# A nanobody against a BamD-like domain

The starting design is a nanobody that lies across the helices and C-terminal end of its target, an outer membrane lipoprotein BamD-like domain-containing protein from Planctomycetota.

Target sequence: MVLEKHDYKTSSTKLKSVVDKYPKSGIAPEAQYWLGVSEYKATHNVDALLNAWRKIMNDYPNSIWADKVSFAF

Starting nanobody: QVQLQESGGGLVQPGGSLRLSCAASGSIISINWMGWYRQAPGKQREPVAISYTDGSTNYAEPVKGRFTISRDNAQNKVYLQMNSLKPEDTAVYYCWLLDLEYFEYSWGQGTQVTVSS

Predicted complex (target, then binder):
């Protein structure tokens, strides 16, 4: 999976597939992070970003990605 | 790329007040979040307050009702008014910025707040 920000709609589909198919993988927290970013960039909806990032805190609380998004809450 | 300059920390007695300031300079993207974290000795850093671009805010539970974040969008400054200070508020307070275009984080150097009798 390419974790890049070039095509946010296409990236959202790929990133969601990573999280759905490999939720326990080491890259799943990072994929969830960029999924939130991709959904925000596609919609300009801050709630979409925050909803996606809250899942990181809930599902991956020990990940450095949970720490990275914690300021938003 | 973005530099954060904090000020306003110091020593204060319980029940006192302090006002922290943070100025952002450099290549600032106008759509950004700014806020404050703190880290007490031997503890993990914790969020304190954040100001979203649309003017809405969020506060950590221990500071609700006592601390107020505000910002000056024209000058890219954020402030933290801290009232009714308690010894447990003693920490290094860090200013923070996230731009919402490139999702790049910036952190200040921290300012010490000490609340003791």
């Amino acid at each position: 999976m390419v974790l890049e920000k070039h095509d946010y709609k296409t990236s959202s589909t790929k990133l969601k597939s990573v999280v759905d198919k490999y939720p326990k993988s080491g890259i799943a927290p990072e994929a969830q992070y960029w999924l939130g970013v991709s959904e925000y960039k596609a919609t300009h909806n801050v709630d979409a970003l925050l909803n996606a990032w809250r899942k990181i805190m809930n599902d991956y609380p020990n990940s450095i990605w949970a720490d990275k998004v914690s300021f938003a809450f | 790329q973005v530099q954060l300059q904090e000020s306003g920390g110091g020593l204060v007695q319980p029940g006192g007040s302090l006002r922290l300031s943070c100025a952002a300079s450099g290549s600032i993207i106008s759509i950004n979040w700014m806020g404050w974290y703190r880290q007490a000795p031997g503890k993990q850093r914790e969020p304190v307050a954040i100001s979203y671009t649309d003017g809405s805010t969020n506060y950590a539970e221990p500071v609700k009702g006592r601390f107020t974040i505000s910002r000056d969008n024209a000058q890219n400054k954020v402030y933290l008014q801290m009232n009714s200070l308690k010894p447990e508020d003693t920490a290094v307070y860090y200013c923070w910025l996230l731009d919402l275009e490139y999702f790049e984080y910036s952190w200040g150097q921290g300012t010490q707040v000490t609340v003791s009798s």

Residues are numbered sequentially along each chain, without antibody numbering conventions. All structures and outcomes described here are computed, and none comes from an experiment.

The binder's CDR3 loop places Phe103 among the target's Val37, Tyr40, Lys41, Leu49 and Trp53, while its Glu101 forms a salt bridge with target Lys41. CDR1 sets Trp33 against a neighboring hydrophobic patch. CDR2 and the framework meet the target's last residues, Phe71 to Phe73, and framework Arg45 pairs with target Asp67. Each design modifies the current lead, the best sequence so far, and is compared with it.

## The target's C-terminal end and Tyr40

The first design combines I50F+Y105Q. The binder's Ile50 packs against target Ala72, and its Tyr105 against target Lys68 and Phe71. The pair ranks far lower than the start, and no reliable binding pose emerges. Crowding at position 50 or the loss of a ring at 105 could be responsible.

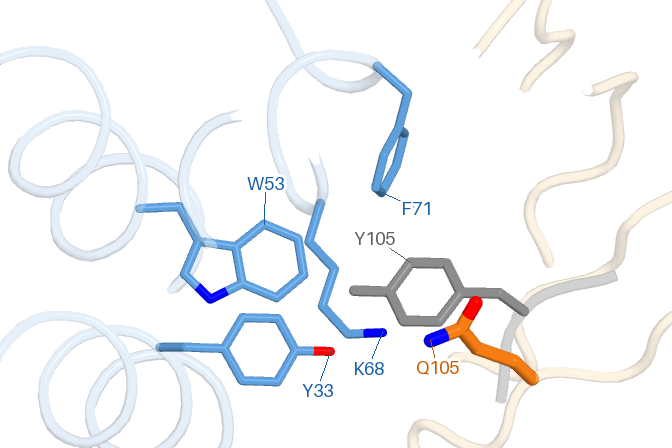
Y105Q near target Tyr33, Trp53, Lys68 and Phe71, with the old side chain in gray, the new one in orange and target residues in blue. In every panel, a dashed line is a polar contact in that particular model; the description keeps to bonds found in a majority of the models.

In I31D+T53N, the binder's Ile31 only grazes target Tyr40, and its Thr53 has no consistent partner. This design is expected to be a much stronger binder and becomes the current lead. Asn53 hydrogen-bonds to target Tyr40, while Asp31 makes no stable contact. The binder's Tyr52 and Asp54 now reach target Val46, and its Ile50 reaches Phe73. CDR2 seems to settle closer, though neither substitution can be credited alone.

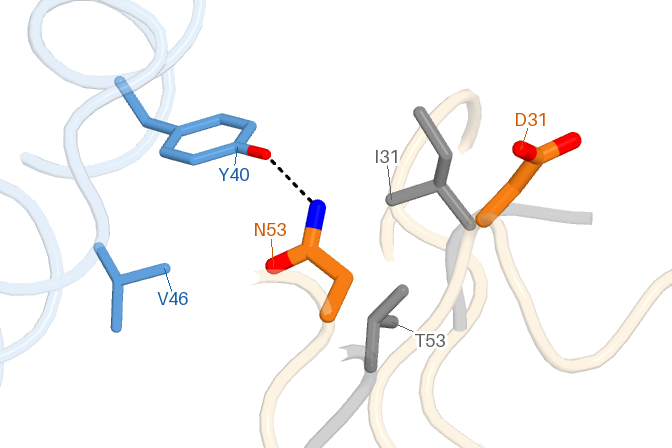
T53N and I31D with target Tyr40 and Val46.

## CDR2 and CDR3 along the helices

D54S shortens the binder's Asp54, which rests against target Val46. It scores below the current lead. Serine keeps no lasting contact, so the loop probably loses some support at this edge.

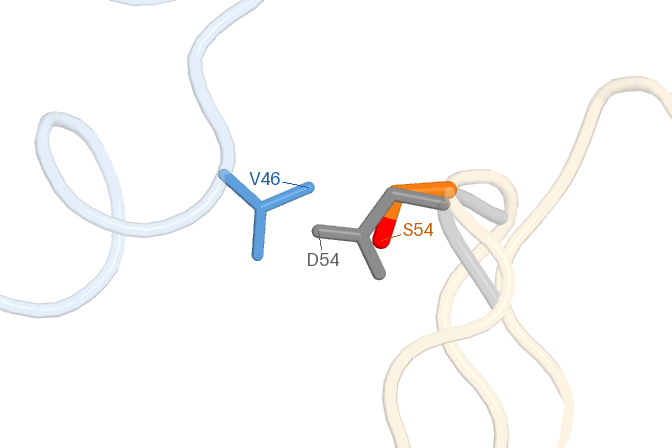
D54S beside target Val46.

I50L+F103M alters the binder's Ile50, which touches target Ala72 and Phe73, and its Phe103, which sits in the pocket between helices and hydrogen-bonds through its backbone to target Tyr33. The calculation strongly disfavors the pair. Leu50 retains only Ala72, Met103 only Val37 and Trp53, and binder Arg45 loses its bonds to target Asp67 and Ser70. A flexible methionine probably fills the pocket less completely than a flat ring.

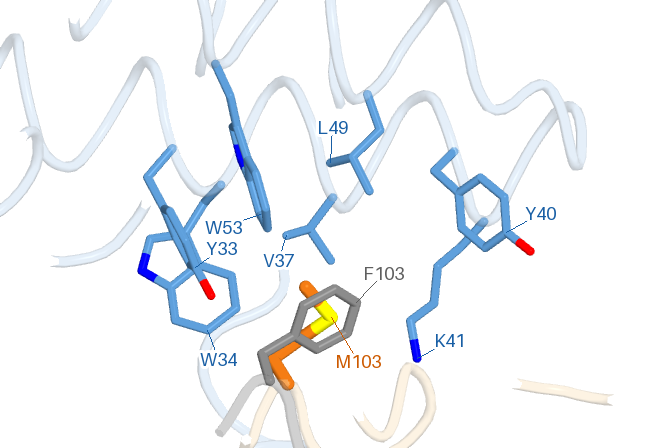
F103M among target Tyr33, Val37, Tyr40, Lys41, Leu49 and Trp53.

Y52I+F103Y changes the same pocket residue along with the binder's Tyr52, which packs on target Val46 and Leu50 and hydrogen-bonds to the backbone of Ala72. The design comes out far behind in the prediction, without a dependable pose. Isoleucine cannot make that bond, and a hydroxyl at 103 may be hard to bury. Either could explain the result.

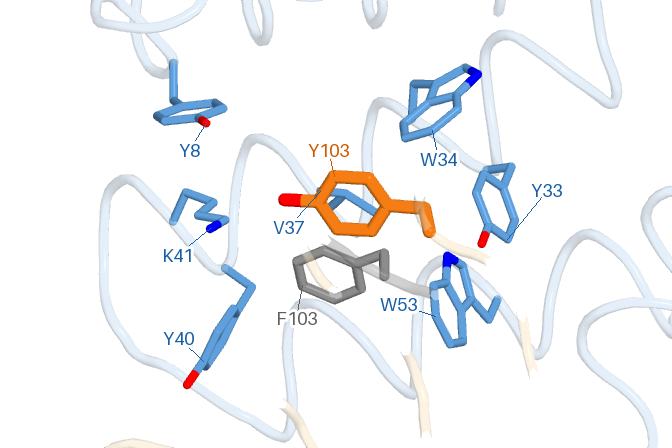
F103Y with target Tyr33, Val37, Tyr40, Lys41 and Trp53.

N53T+Y105R replaces the binder's Asn53, bonded to target Tyr40, and its Tyr105, which lies against target Lys68 and Phe71 and bonds to the Lys68 backbone. It ranks about level with the current lead, which is retained. Thr53 only brushes Tyr40 and Val46, Arg105 keeps Phe71, and binder Arg45 loses its polar links. In exchange, binder Asn58 bonds to the target's Phe73 backbone and Leu98 meets Phe71. These shifts may offset one another, and the Asn53 hydrogen bond appears dispensable in this combination.

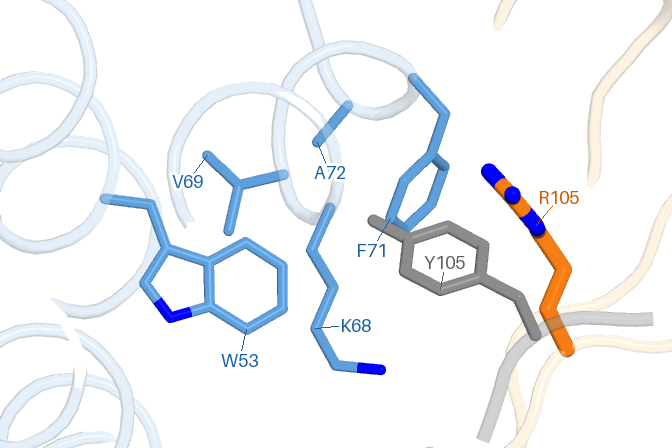
Y105R near target Trp53, Lys68, Val69, Phe71 and Ala72.

N53W+F103V exchanges the binder's Asn53, at target Tyr40, for a large ring, and its pocket-filling Phe103 for a small branched side chain. A much weaker binder is expected, and the model cannot place it with confidence. Valine likely leaves the pocket underfilled, although tryptophan could also obstruct CDR2.

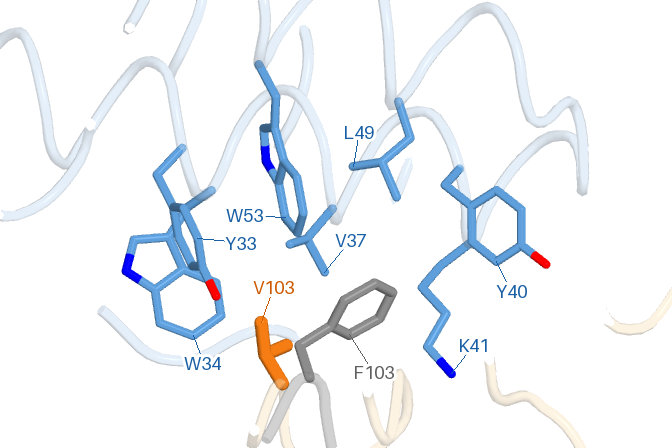
F103V among target Val37, Tyr40, Lys41, Leu49 and Trp53.

## CDR2 beside Val46 and Phe73

I50L now appears alone, at the binder position touching target Ala72 and Phe73. It ranks lower than the current lead. Leucine keeps both partners, so the contacts do not explain the drop; isoleucine's branching may simply fit better. The loss is smaller than with I50L+F103M, suggesting that methionine carries a cost of its own.

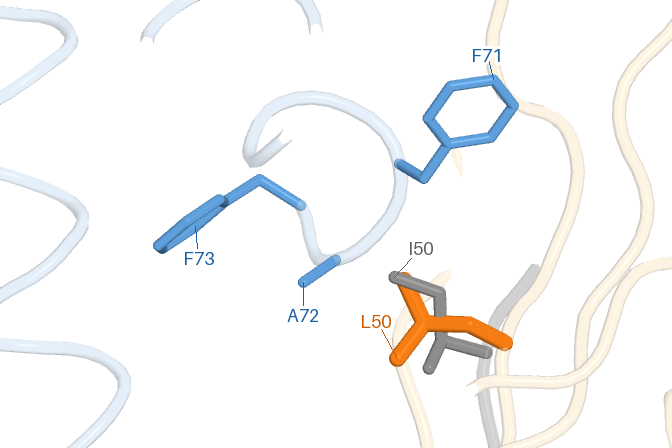
I50L with target Phe71, Ala72 and Phe73.

D54I puts a hydrophobic side chain where the binder's Asp54 meets target Val46. The calculation disfavors it. Ile54 still packs on Val46, so that contact is not enough. Since serine also falls behind, aspartate may help through its charge or by shaping the CDR2 turn.

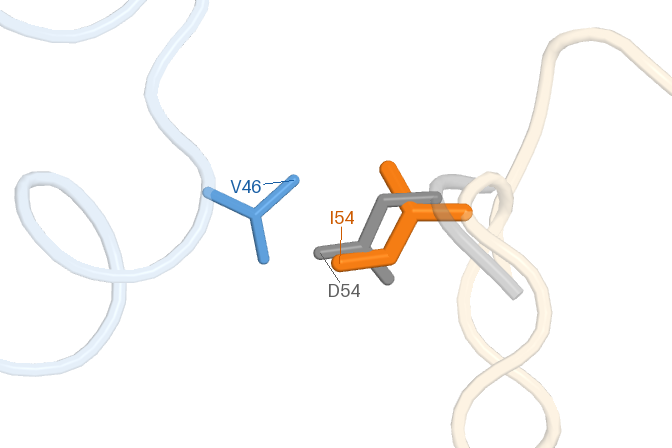
D54I beside target Val46.

N58D adds a negative charge at the binder's Asn58, which lightly touches target Phe73. The design scores far below the current lead and has no trustworthy pose. Phe73 ends the modelled chain, so repulsion from its terminal carboxylate is one possible cause, as is the loss of asparagine's hydrogen-bond donor.

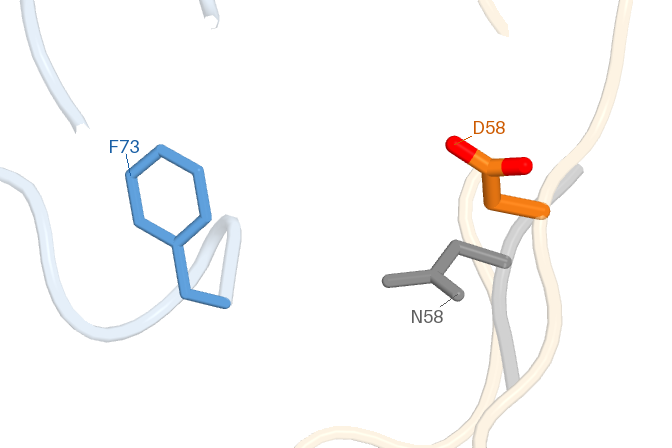
N58D beside target Phe73.

## The helical pocket and the Ala72 backbone

L100Y+F103Q changes the binder's Leu100, packed on target Tyr40, and its Phe103 in the adjoining pocket. The pair ranks far lower, with no convincing placement on the target. Polar glutamine is probably a poor match for a largely nonpolar pocket. Every replacement of Phe103 accompanies a large predicted loss, though always alongside another substitution.

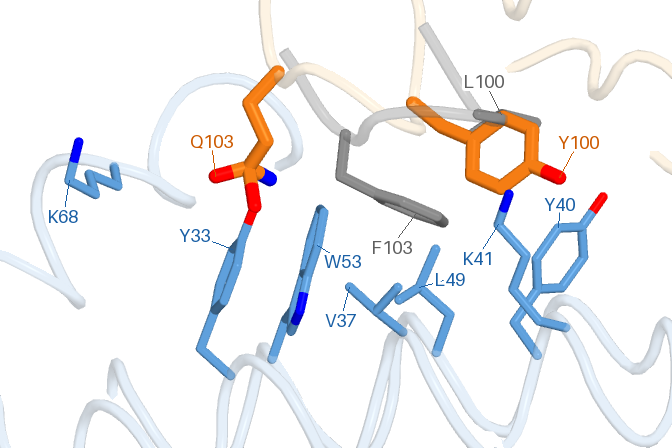
F103Q and L100Y with target Val37, Tyr40, Lys41, Leu49 and Trp53.

Y52L removes the ring and hydroxyl of the binder's Tyr52, which contact target Val46, Leu50 and the Ala72 backbone. This design is expected to be a far weaker binder. Leucine hardly reaches Val46 or Leu50, the hydrogen bond disappears, and binder Ile50 loses target Phe73. Hydrophobic character alone seems insufficient here.

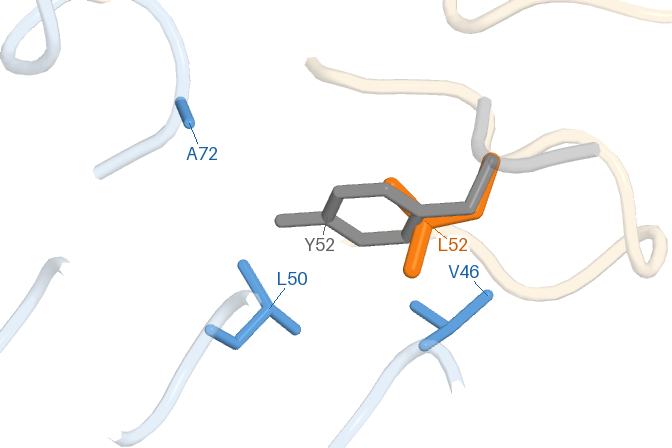
Y52L with target Val46, Leu50 and Ala72.

## The patch around Leu49 and Leu50

W33F reduces the binder's Trp33, which packs on target Val46, Leu49, Leu50 and Ala72. It comes out ahead in the prediction and becomes the current lead. Phe33 keeps all of these partners except Leu50, and a few contacts elsewhere lapse, including binder Trp96 against Ala72. Nothing gained accounts for the result, but a smaller, wholly nonpolar ring may sit more comfortably in the patch.

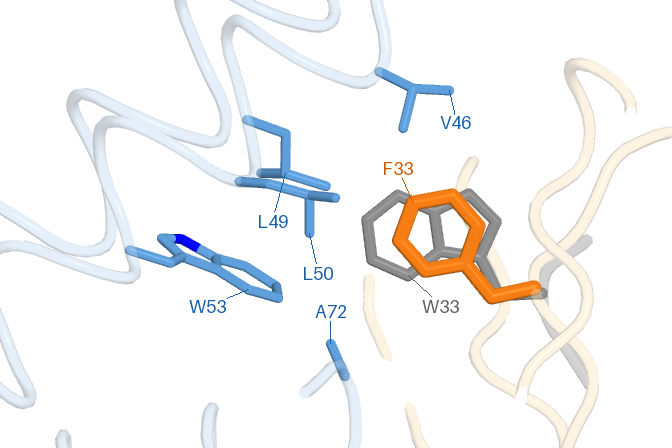
W33F with target Val46, Leu49, Leu50, Trp53 and Ala72.

F33Y+E101Y adds a hydroxyl to the binder's new Phe33, against target Val46, Leu49 and Ala72, and replaces its Glu101, the salt-bridge partner of target Lys41. The pair is heavily disfavored by the calculation. The binder's Tyr33 loses Ala72, and its Tyr101 keeps only the backbone hydrogen bond to Lys41. A buried hydroxyl and a missing charge pair are both plausible costs.

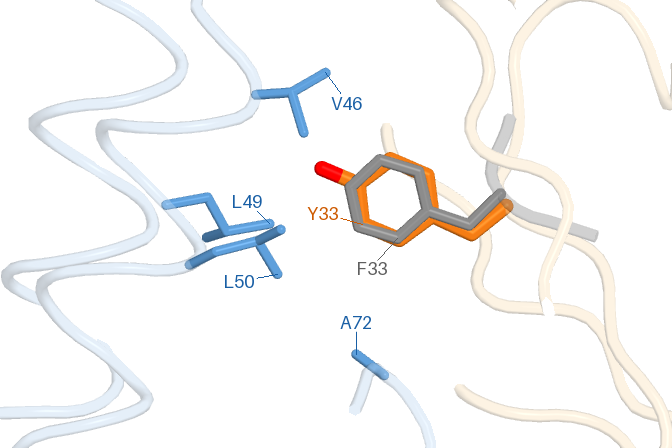
F33Y with target Val46, Leu49, Leu50 and Ala72.

F33H changes only the binder's ring on that same patch. It scores far below the current lead. Histidine holds on to target Val46 but loses Leu49 and Ala72. Together with the tryptophan and tyrosine designs, this suggests that the site prefers a medium-sized ring free of polar atoms.

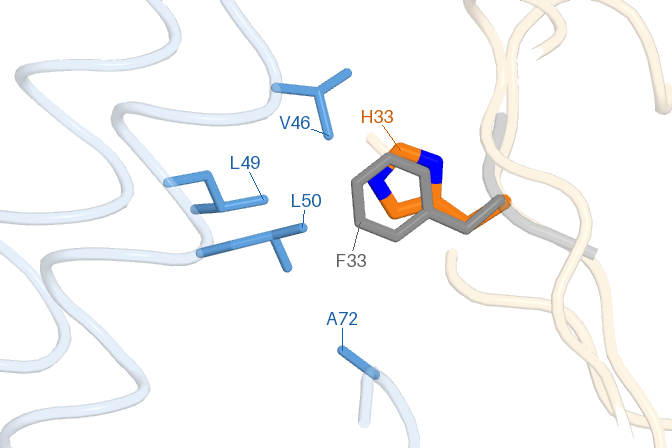
F33H with target Val46, Leu49, Leu50 and Ala72.

Y52F deletes just the hydroxyl of the binder's Tyr52, its link to the target's Ala72 backbone. The design falls far behind in the prediction. Phe52 still packs on target Val46 and Leu50, which points to the lost hydrogen bond as the main cost. The leucine and isoleucine designs, also unable to make this bond, fit that reading.

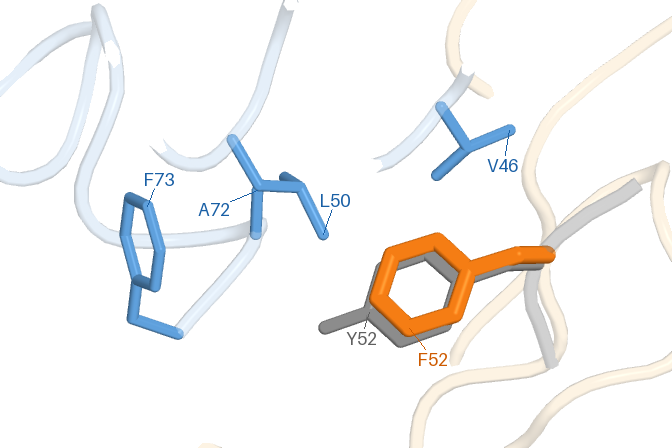
Y52F with target Val46, Leu50, Ala72 and Phe73.

## The surface around Phe71

I29F+Y105W enlarges the binder's Ile29, which has no regular contact with the target, and its Tyr105, which lies on target Lys68 and Phe71. The design ranks higher and takes over as the current lead. Trp105 keeps that packing, extends to target Trp53 and Val69, and hydrogen-bonds to target Tyr33 in place of the Lys68 backbone. Binder Asp31 also gains a bond to target Tyr40. The broader indole ring is the likelier contributor because Phe29 stays off the interface, but an indirect effect of Phe29 remains possible.

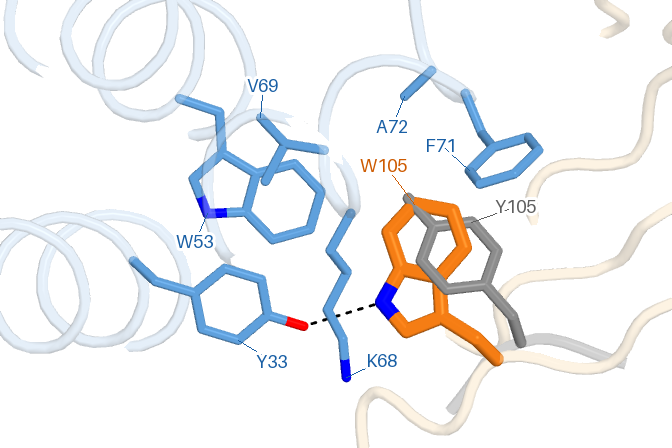
Y105W with target Tyr33, Trp53, Lys68, Val69, Phe71 and Ala72.

W96I shrinks the binder's Trp96, which packs on target Phe71 and Ala72. It is expected to be a weaker binder than the current lead. Ile96 retains only Phe71, binder Arg45 loses its hydrogen bonds to target Asp67 and Ser70, and binder Ile50 loses Phe73. Other contacts form, including binder Pro47 against Phe73, but apparently do not compensate. The large ring may help seat the target's C-terminal end.

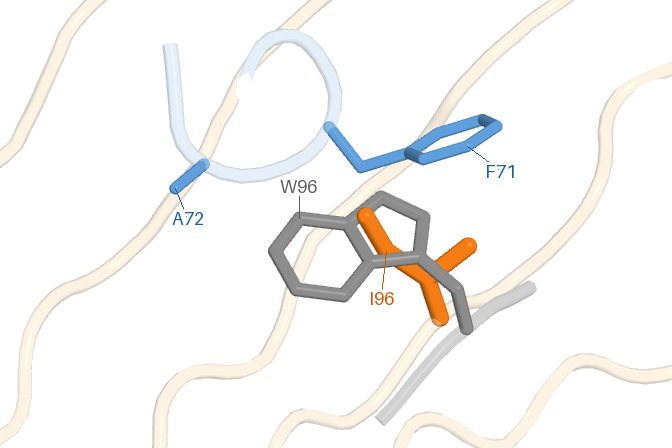
W96I with target Phe71 and Ala72.

## The whole interface

The best design overall carries I29F+I31D+W33F+T53N+Y105W. It ranks far higher than the start, and its interface is predicted with confidence.

Final nanobody: QVQLQESGGGLVQPGGSLRLSCAASGSIFSDNFMGWYRQAPGKQREPVAISYNDGSTNYAEPVKGRFTISRDNAQNKVYLQMNSLKPEDTAVYYCWLLDLEYFEWSWGQGTQVTVSS

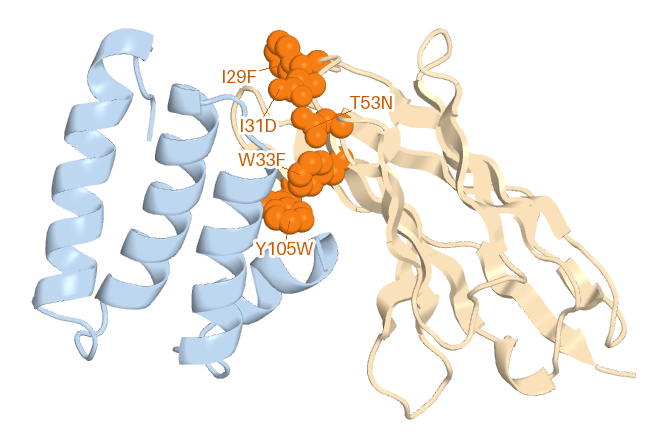
The final complex, with the target in pale blue, the binder in pale orange and side chains that differ from the start as orange spheres.

The predictions favor a binder that covers this target's hydrophobic surfaces with well-matched rings. Phenylalanine at binder position 103 fills the pocket formed by target Val37, Tyr40, Lys41, Leu49 and Trp53, and phenylalanine at 33 covers target Val46, Leu49, Leu50 and Ala72. Tryptophans at 96 and 105 pack on target Phe71, and isoleucine at 50 fits against Ala72 and Phe73.

Among the polar contacts, the best supported is the bond from the binder's Tyr52 hydroxyl to the target's Ala72 backbone. The favored design also has Asp31 and Asn53 bonding to target Tyr40, Glu101 pairing with target Lys41, and Arg45 with target Asp67, although their individual contributions are not isolated.

The calculations argue against removing the hydroxyl at binder position 52, placing a polar ring at 33 or a negative charge at 58, shrinking Trp96, swapping Ile50 for leucine, or replacing Asp54 with serine or isoleucine. With the caution due to paired substitutions, they also favor leaving Phe103 as it is.